Fitting a nanobody to a BED-type domain

How can a nanobody cover exposed hydrophobic side chains while satisfying the charged and polar groups beside them? Burying a greasy surface is generally favorable, but a polar group stripped of water needs a new partner. This site on a BED-type domain-containing protein from Agaricales presents both kinds of chemistry.

Target sequence: MQGIQYRFPSDKFEVALRKVTANSDPEWRIKCLDCPGKLFKPGPGETLSNFEVHLRNKTHRRVVEKRVAATSSGS

Starting nanobody: QVQLQESGGGLVQAGGSLRLSCAASGSGFIPMLMGWYRQAPGKQRELVAHSTTTGTTNYADSVKGRFTISRDNAKNTVYLQMNSLKPEDTAVYYCNAIALLPDQRLREYWGQGTQVTVSS

Computed backbone of the complex, before any changes:
């Protein structure tokens, strides 16, 4: 499995719905659980491409590394 | 690919309770968002409740305090406990899931629906 959770195993995210619009089409957003307030639209073809750009961002990587170090280091 | 199967519907008197279940099956998918919609005859389908993988829930105002959504992520199953049922809860209840597929796309899936009828 080469999915995003496999390639970024330390990252935490979820999918949530926004309110249903007049056309009743669902409006999904990807929510980064390490970066409060950040919601990402799906990329072209309803992919995670926009979210993956965020996962590679230096500031985000730093937040994740700090969390992982705090929870998994020899404490 | 992904199939959703509802169960637990039926006829119940007002004030009664029912528990709906929905199991997702398939290979290589991850159900990211699971929940329930309902549709009464002649009305638009409406969200009842949904639950994220981390357990964050959202409910329609009309069911808050009476309905509880829960999920078993190991079984890819979502449940809807419906208490204090009213005749206006009568509808076909549809399971809905947003799943991440092996091709890294988010896809929406629907069950075939289960009838809930609340008699006065």
């Amino acid at each position: 499995m080469q999915g995003i959770q496999y390639r970024f195993p330390s990252d935490k995210f979820e999918v949530a719905l926004r309110k249903v619009t007049a056309n009743s089409d669902p409006e999904w957003r990807i929510k980064c659980l390490d970066c409060p307030g950040k919601l990402f639209k799906p990329g072209p073809g309803e992919t995670l491409s926009n979210f993956e750009v965020h996962l590679r961002n230096k500031t985000h990587r730093r937040v994740v590394e700090k969390r992982v170090a705090a929870t998994s280091s020899g404490s | 690919q992904v199939q959703l199967q509802e169960s637990g519907g039926g006829l119940v008197q007002a004030g009664g309770s029912l528990r709906l279940s929905c199991a997702a099956s398939g290979s290589g998918f991850i159900p990211m968002l699971m929940g329930w919609y309902r549709q009464a005859p002649g009305k638009q389908r409406e969200l009842v409740a949904h639950s994220t993988t981390t357990g964050t829930t959202n409910y329609a105002d009309s069911v808050k305090g009476r309905f509880t959504i829960s999920r078993d992520n190991a079984k890819n199953t979502v449940y809807l406990q419906m208490n204090s049922l009213k005749p206006e809860d009568t509808a076909v209840y549809y399971c809905n899931a947003i799943a991440l597929l092996p091709d890294q796309r988010l896809r929406e899936y629907w069950g075939q629906g289960t009838q809930v009828t609340v008699s006065s």

All structures here are modelled, and every verdict on binding is a prediction from those models rather than a measurement. Numbering runs sequentially along each chain, without an antibody scheme.

At the start, the binder's M32 and L33 in CDR1 and H50 in CDR2 lie along the target strand from F13 to L17, while its T52 and T54 hydrogen-bond to target E14. CDR3 reaches target W28, the stretch from G45 to L48, and the N-terminus. Each design makes one swap in the current lead, initially this starting nanobody.

What does L106Y do in the binder's CDR3?

Result: Predicted affinity decreases. Leucine nestles against target V15, I30 and L48, and its backbone hydrogen-bonds to that of target E46. With tyrosine, the complex cannot be modelled reliably, so crowding by the large ring is only a plausible explanation. Leucine stays.

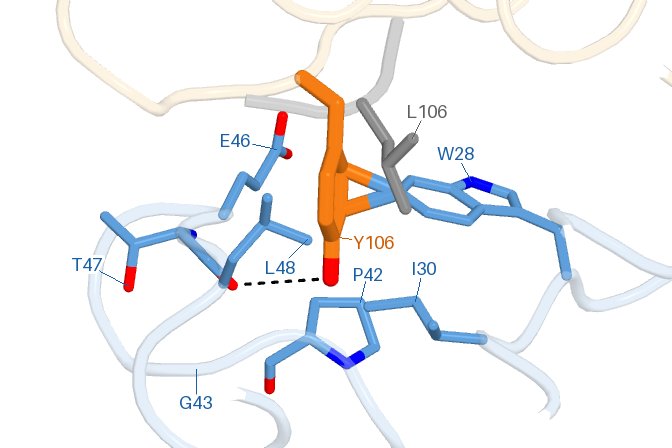
Binder swap L106Y near target W28, I30, E46 and L48, with the old side chain gray, the new one orange and target residues blue. Only one of the repeated predictions is pictured each time, with dashes for its possible hydrogen bonds; a bond that most other predictions lack is treated as absent in the text.

How does T54H, in CDR2, fare?

Result: Predicted affinity is about the same. Histidine gives up threonine's hydrogen bond to target E14 and rests against target L33, while the binder's own L33 loses touch with target A16. Gains and losses may cancel, and the swap is not kept.

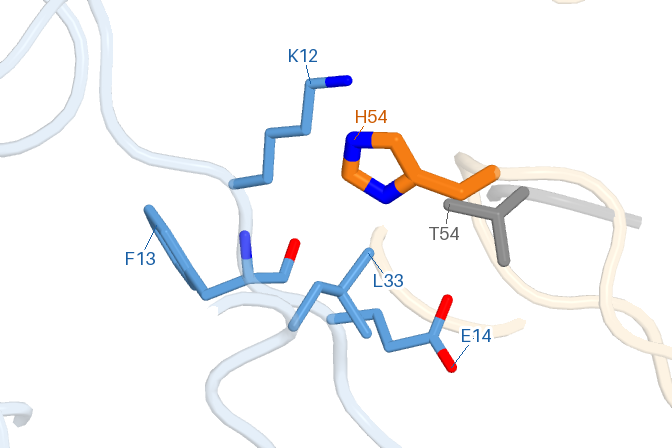
Binder swap T54H with target K12, F13, E14 and L33.

Does T56I, further along CDR2, make a difference?

Result: There is little change in predicted affinity. Threonine only grazes target E14, and isoleucine merely brushes target E14 and K31. These charged neighbors probably offer little to a greasier side chain. The starting nanobody remains the current lead.

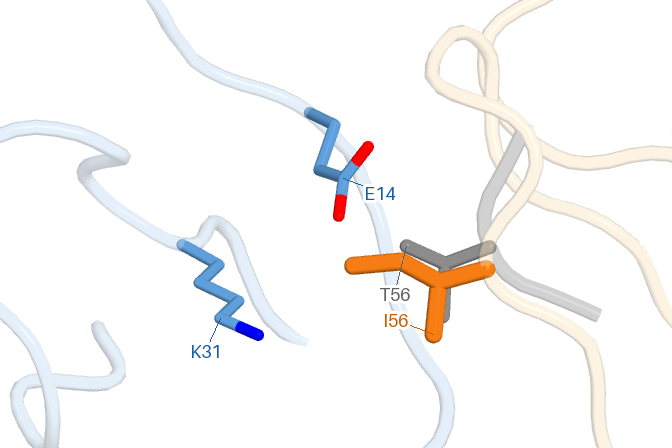
Binder swap T56I beside target E14 and K31.

What follows from exchanging one ring for another in CDR2, with H50Y?

Result: Predicted affinity increases. Both rings lie against target L17, so the contact changes are elsewhere. In the binder's framework, Y37 now meets target D25, and R45 forms a salt bridge with it. Binder T54 gains contact with target L33, while binder M32 leaves target E14. The larger ring may settle the nanobody at an angle that engages its framework. This design becomes the current lead.

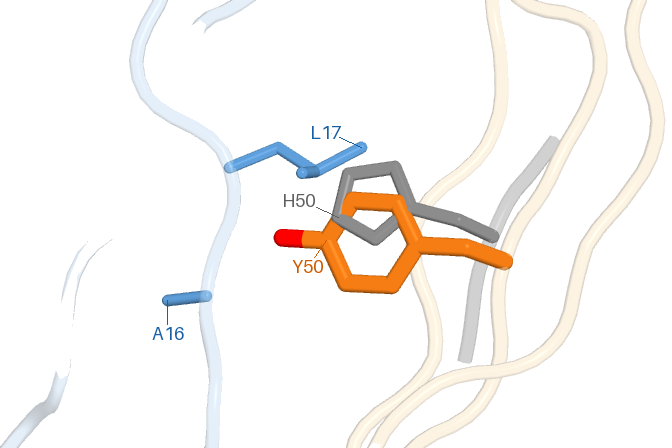
Binder swap H50Y beside target A16 and L17.

How does the current lead respond to Q104M in CDR3?

Result: Its predicted affinity decreases. Glutamine touches target G3 and hydrogen-bonds to the backbone of target I4. Methionine touches both residues but makes no such bond, and binder T54 parts from target L33. Nonpolar contact seems a poor substitute for an amide beside this exposed backbone, so glutamine is retained.

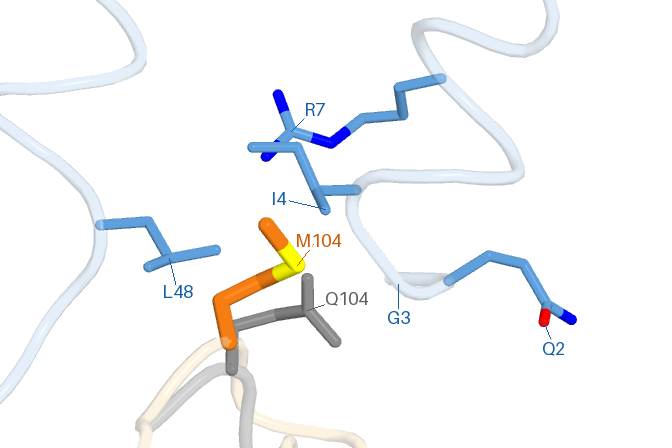
Binder swap Q104M near target Q2, G3, I4, R7 and L48.

What happens when I98K places a positive charge in CDR3?

Result: The swap decreases predicted affinity. Isoleucine contacts target V15 and W28, whereas lysine keeps only W28. Binder L33 also loses target A16, and the framework's Y37 and R45 release target D25. A likely cause is the cost of bringing a charge onto a hydrophobic surface. The swap is dropped.

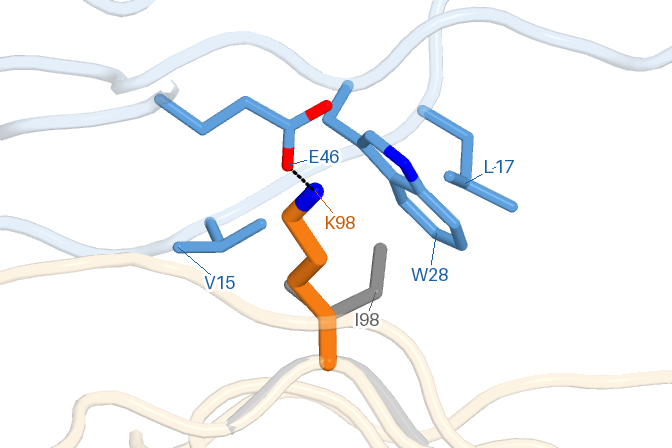
Binder swap I98K among target V15, L17, W28 and E46.

What about an aromatic side chain in CDR2, through T56Y?

Result: Predicted affinity holds roughly steady. In the current lead, T56 hydrogen-bonds to target E14. Tyrosine finds no lasting partner, and binder T54 loses contact with target L33. These interactions appear dispensable, but removing them brings no gain, and threonine stays.

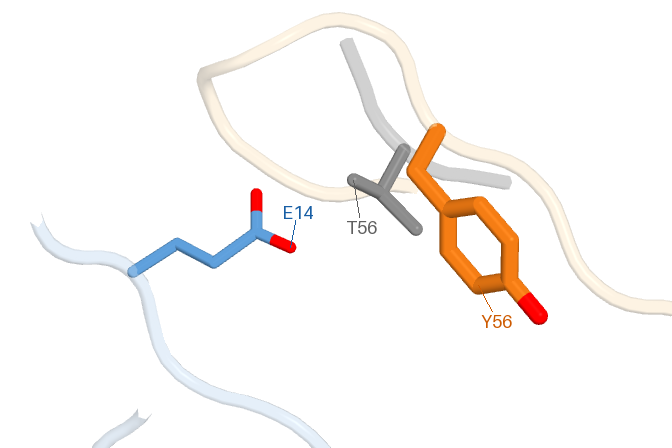
Binder swap T56Y with target E14.

What is the effect of L106K in CDR3?

Result: Predicted affinity decreases. Leucine in the current lead sits against target W28, I30 and L48. Of these, lysine keeps only W28, though it preserves the backbone hydrogen bond with target E46 and adds a salt bridge to it. Elsewhere, binder M32 and Q104 gain packing against target E14 and I4, respectively, but binder I98 loses target W28 and binder R105 loses its bond to the backbone of target G45. The salt bridge apparently cannot repay the lost hydrophobic fit, and the current lead stands.

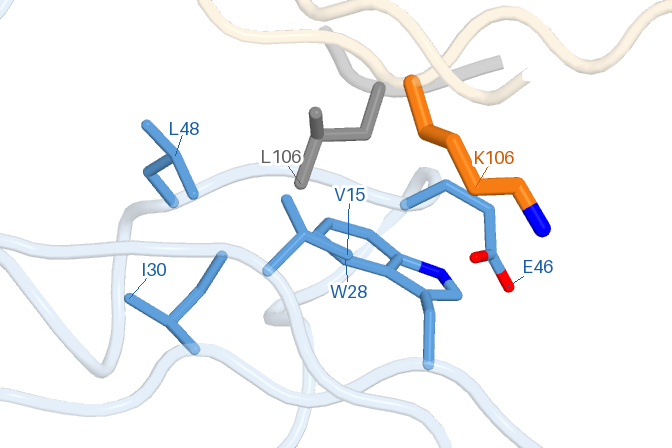
Binder swap L106K among target V15, W28, I30, E46 and L48.

How does a design with Y50E in CDR2 compare?

Result: It shows a decrease in predicted affinity. Glutamate still reaches target L17, but binder Y37 and R45 disengage from target D25, and binder T56 loses its hydrogen bond to target E14. A carboxylate is a poor companion for leucine, and the losses fit the idea that tyrosine helps position the framework. Y50 is kept.

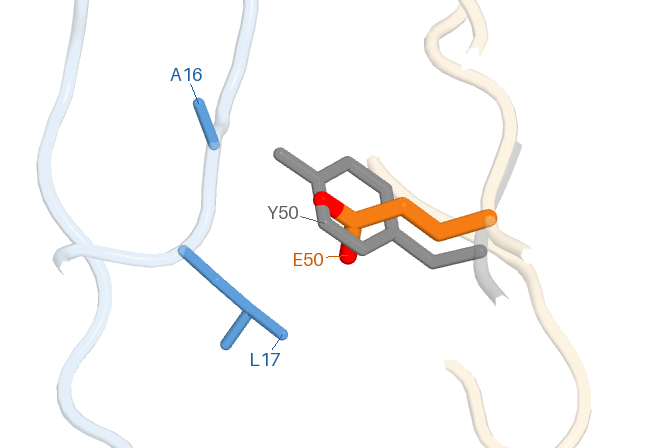
Binder swap Y50E beside target A16 and L17.

In the binder's CDR1, what comes of L33Y?

Result: Predicted affinity decreases. Leucine spans target V15, A16 and L17. Tyrosine misses A16, and binder Y37 no longer rests on target D25. The rigid ring may be too bulky to lie closely along this strand, and it is not carried forward.

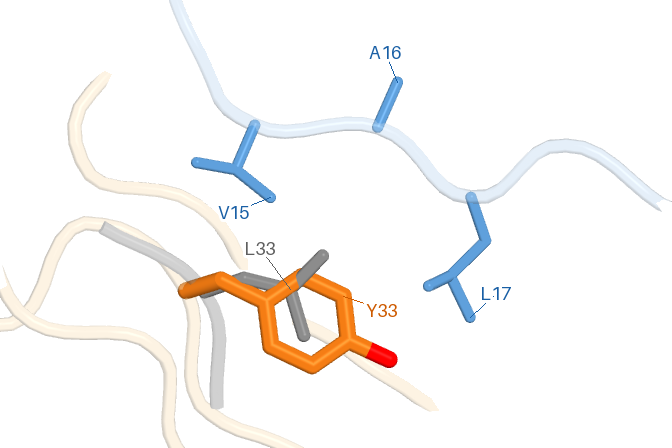
Binder swap L33Y along target V15, A16 and L17.

Does removing a methyl group in CDR2, with T56S, matter?

Result: Predicted affinity scarcely moves. Threonine's hydrogen bond to target E14 gives way to a glancing contact, while binder Y50 gains a bond to the backbone of target L17. With isoleucine, tyrosine and serine all tolerated, position 56 seems to have little influence. The current lead is unchanged.

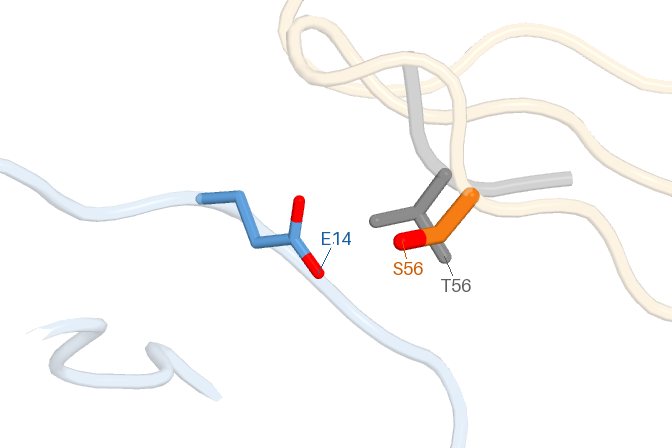
Binder swap T56S with target E14.

What does T52W do in the same loop?

Result: Predicted affinity decreases sharply. Threonine both lies against target E14 and hydrogen-bonds to it. The tryptophan design yields no trustworthy arrangement of the two proteins, so its contacts are unknown. Losing the hydroxyl, adding a large ring, or both could be responsible. Threonine remains.

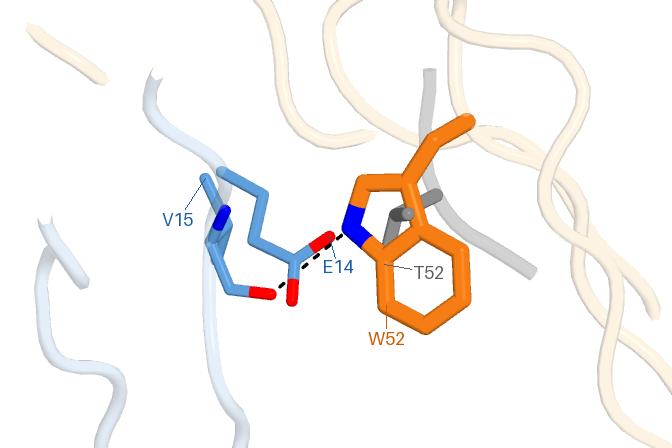
Binder swap T52W near target E14 and V15.

What happens when L106V shortens a CDR3 side chain?

Result: This swap increases predicted affinity. Valine keeps target W28 and L48 and the backbone bond with target E46, but no longer reaches target I30. Binder M32, L33 and R105 also lose contact with target F13, A16 and T47, respectively. These losses do not explain the gain. A compact, beta-branched hydrophobe may steady the loop, which would be compatible with the outcomes for tyrosine and lysine. The current lead becomes H50Y+L106V.

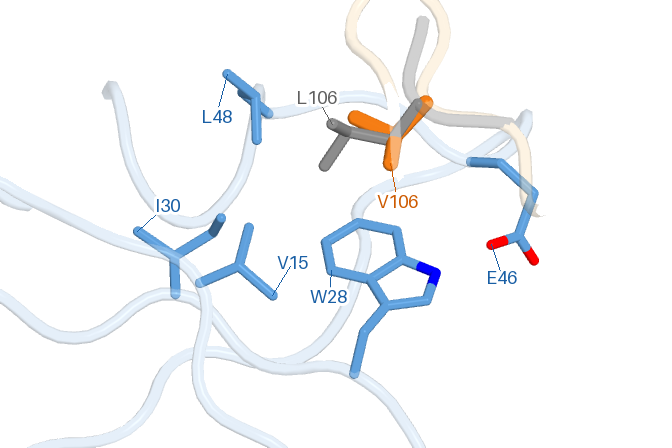
Binder swap L106V among target V15, W28, I30, E46 and L48.

How does I30E, in the binder's CDR1, turn out?

Result: Predicted affinity stays about level. Isoleucine skims target Q5, whereas glutamate hydrogen-bonds to it, and binder M32 regains target F13. A bond at the rim may be worth little more than the bonds to water it replaces. The swap is set aside.

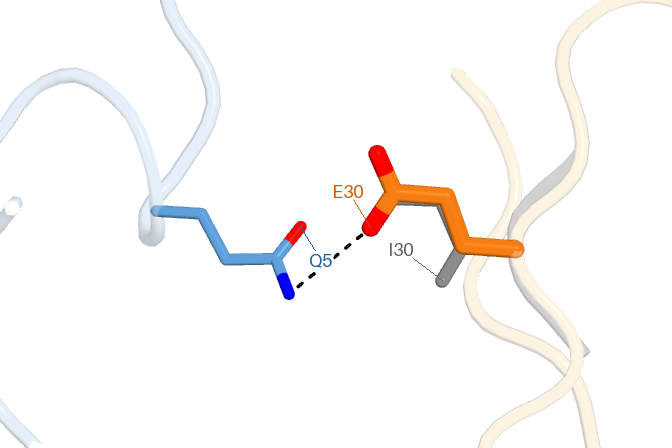
Binder swap I30E beside target Q5.

What changes with L33M in the binder's CDR1?

Result: Predicted affinity is essentially unchanged. Methionine covers target V15 and L17, as leucine does in the current lead, and binder Y50 adds a hydrogen bond to the backbone of target L17. A flexible hydrophobic chain seems to fit where tyrosine's ring is less welcome. Leucine stays.

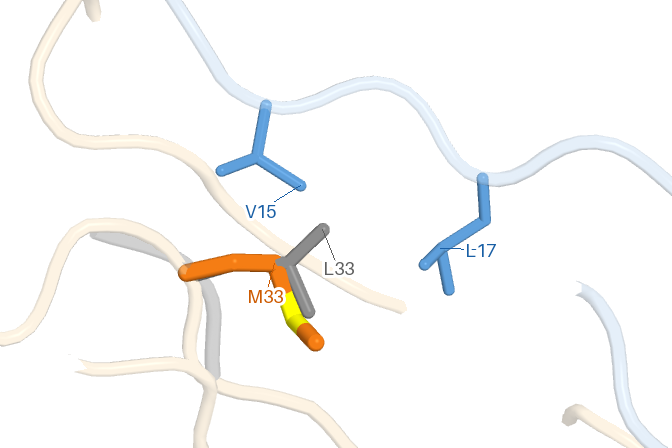
Binder swap L33M with target V15 and L17.

What does M32E do at the neighboring CDR1 position?

Result: Predicted affinity increases. Glutamate keeps methionine's contact with target V15 and adds a hydrogen bond to target Q5, suggesting that its carbon stem and polar tip each find a suitable partner. Binder L33, I98 and L100 gain contact with target A16, L17 and F13, respectively. Meanwhile, binder I98 leaves target W28, and binder Q104 loses target G3 and its bond to the backbone of target I4. Since I30E also bonds to target Q5 without benefit, this wider repacking may matter as much as the new bond. The swap joins the current lead.

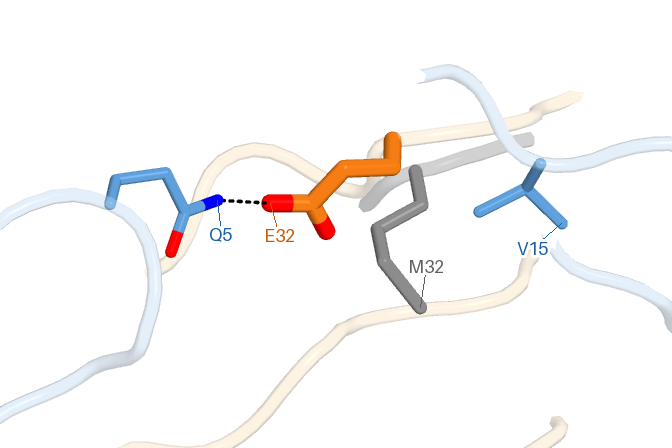
Binder swap M32E with target Q5 and V15.

Does G28S, earlier in CDR1, alter the picture?

Result: The design has much the same predicted affinity. Neither glycine nor serine makes a persistent contact with the target, and binder T56 loses its packing against target E14 at no evident cost. Glycine is retained.

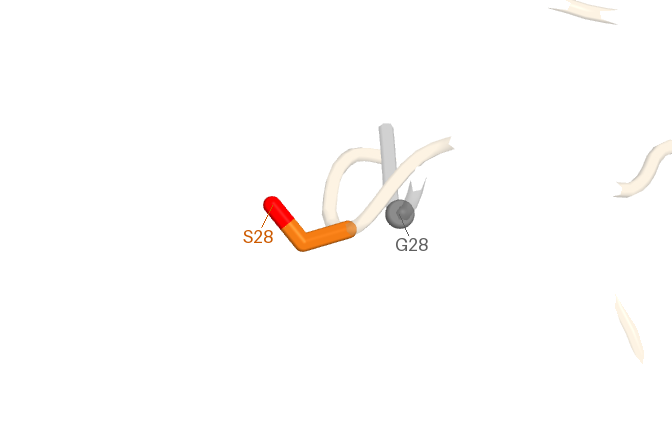
Binder swap G28S, with no target residue near enough to be drawn.

The best design overall is M32E+H50Y+L106V. Its predicted affinity is far higher than that of the starting nanobody, although confidence in the modelled interface is only moderate.

Final nanobody: QVQLQESGGGLVQAGGSLRLSCAASGSGFIPELMGWYRQAPGKQRELVAYSTTTGTTNYADSVKGRFTISRDNAKNTVYLQMNSLKPEDTAVYYCNAIALLPDQRVREYWGQGTQVTVSS

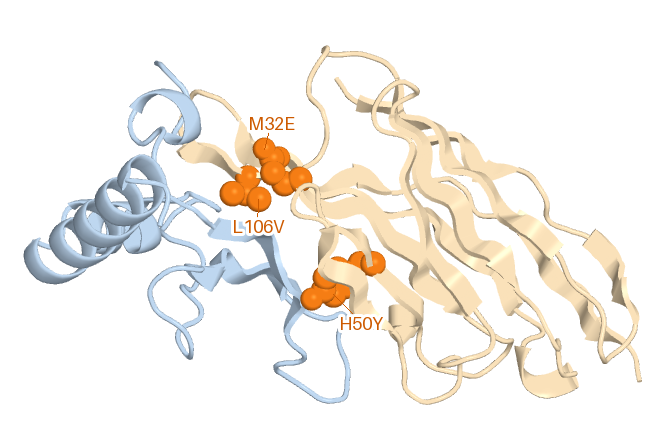
The whole final complex, with the target pale blue, the binder pale orange and the side chains from M32E+H50Y+L106V as orange spheres.

The predictions favor a binder that covers the target's hydrophobic surface with aliphatic side chains of modest size. Binder L33 lies along target V15 to L17, with methionine an acceptable alternative. Binder I98 covers target V15 and L17, and binder L100, which is never varied, meets target F13 and L48. At binder position 106, valine is preferred, touching target W28 and L48 while its backbone pairs with that of target E46. Tyrosine is favored at binder position 50, against target L17, and comes with framework contacts from Y37 and R45 to target D25.

Around this center, the models favor well-placed polar groups: glutamate at binder position 32 near target Q5, the small hydroxyl-bearing T52 against target E14, and glutamine over methionine at binder position 104, although in the final model that residue bonds through its backbone to target L48. Binder positions 28, 30, 54 and 56 are indifferent to the swaps tried. The changes to avoid, by these predictions, are large rings at binder positions 33, 106 and especially 52, and charges facing the hydrophobic surface, as with glutamate at 50 or lysine at 98 or 106, even when a salt bridge comes with them.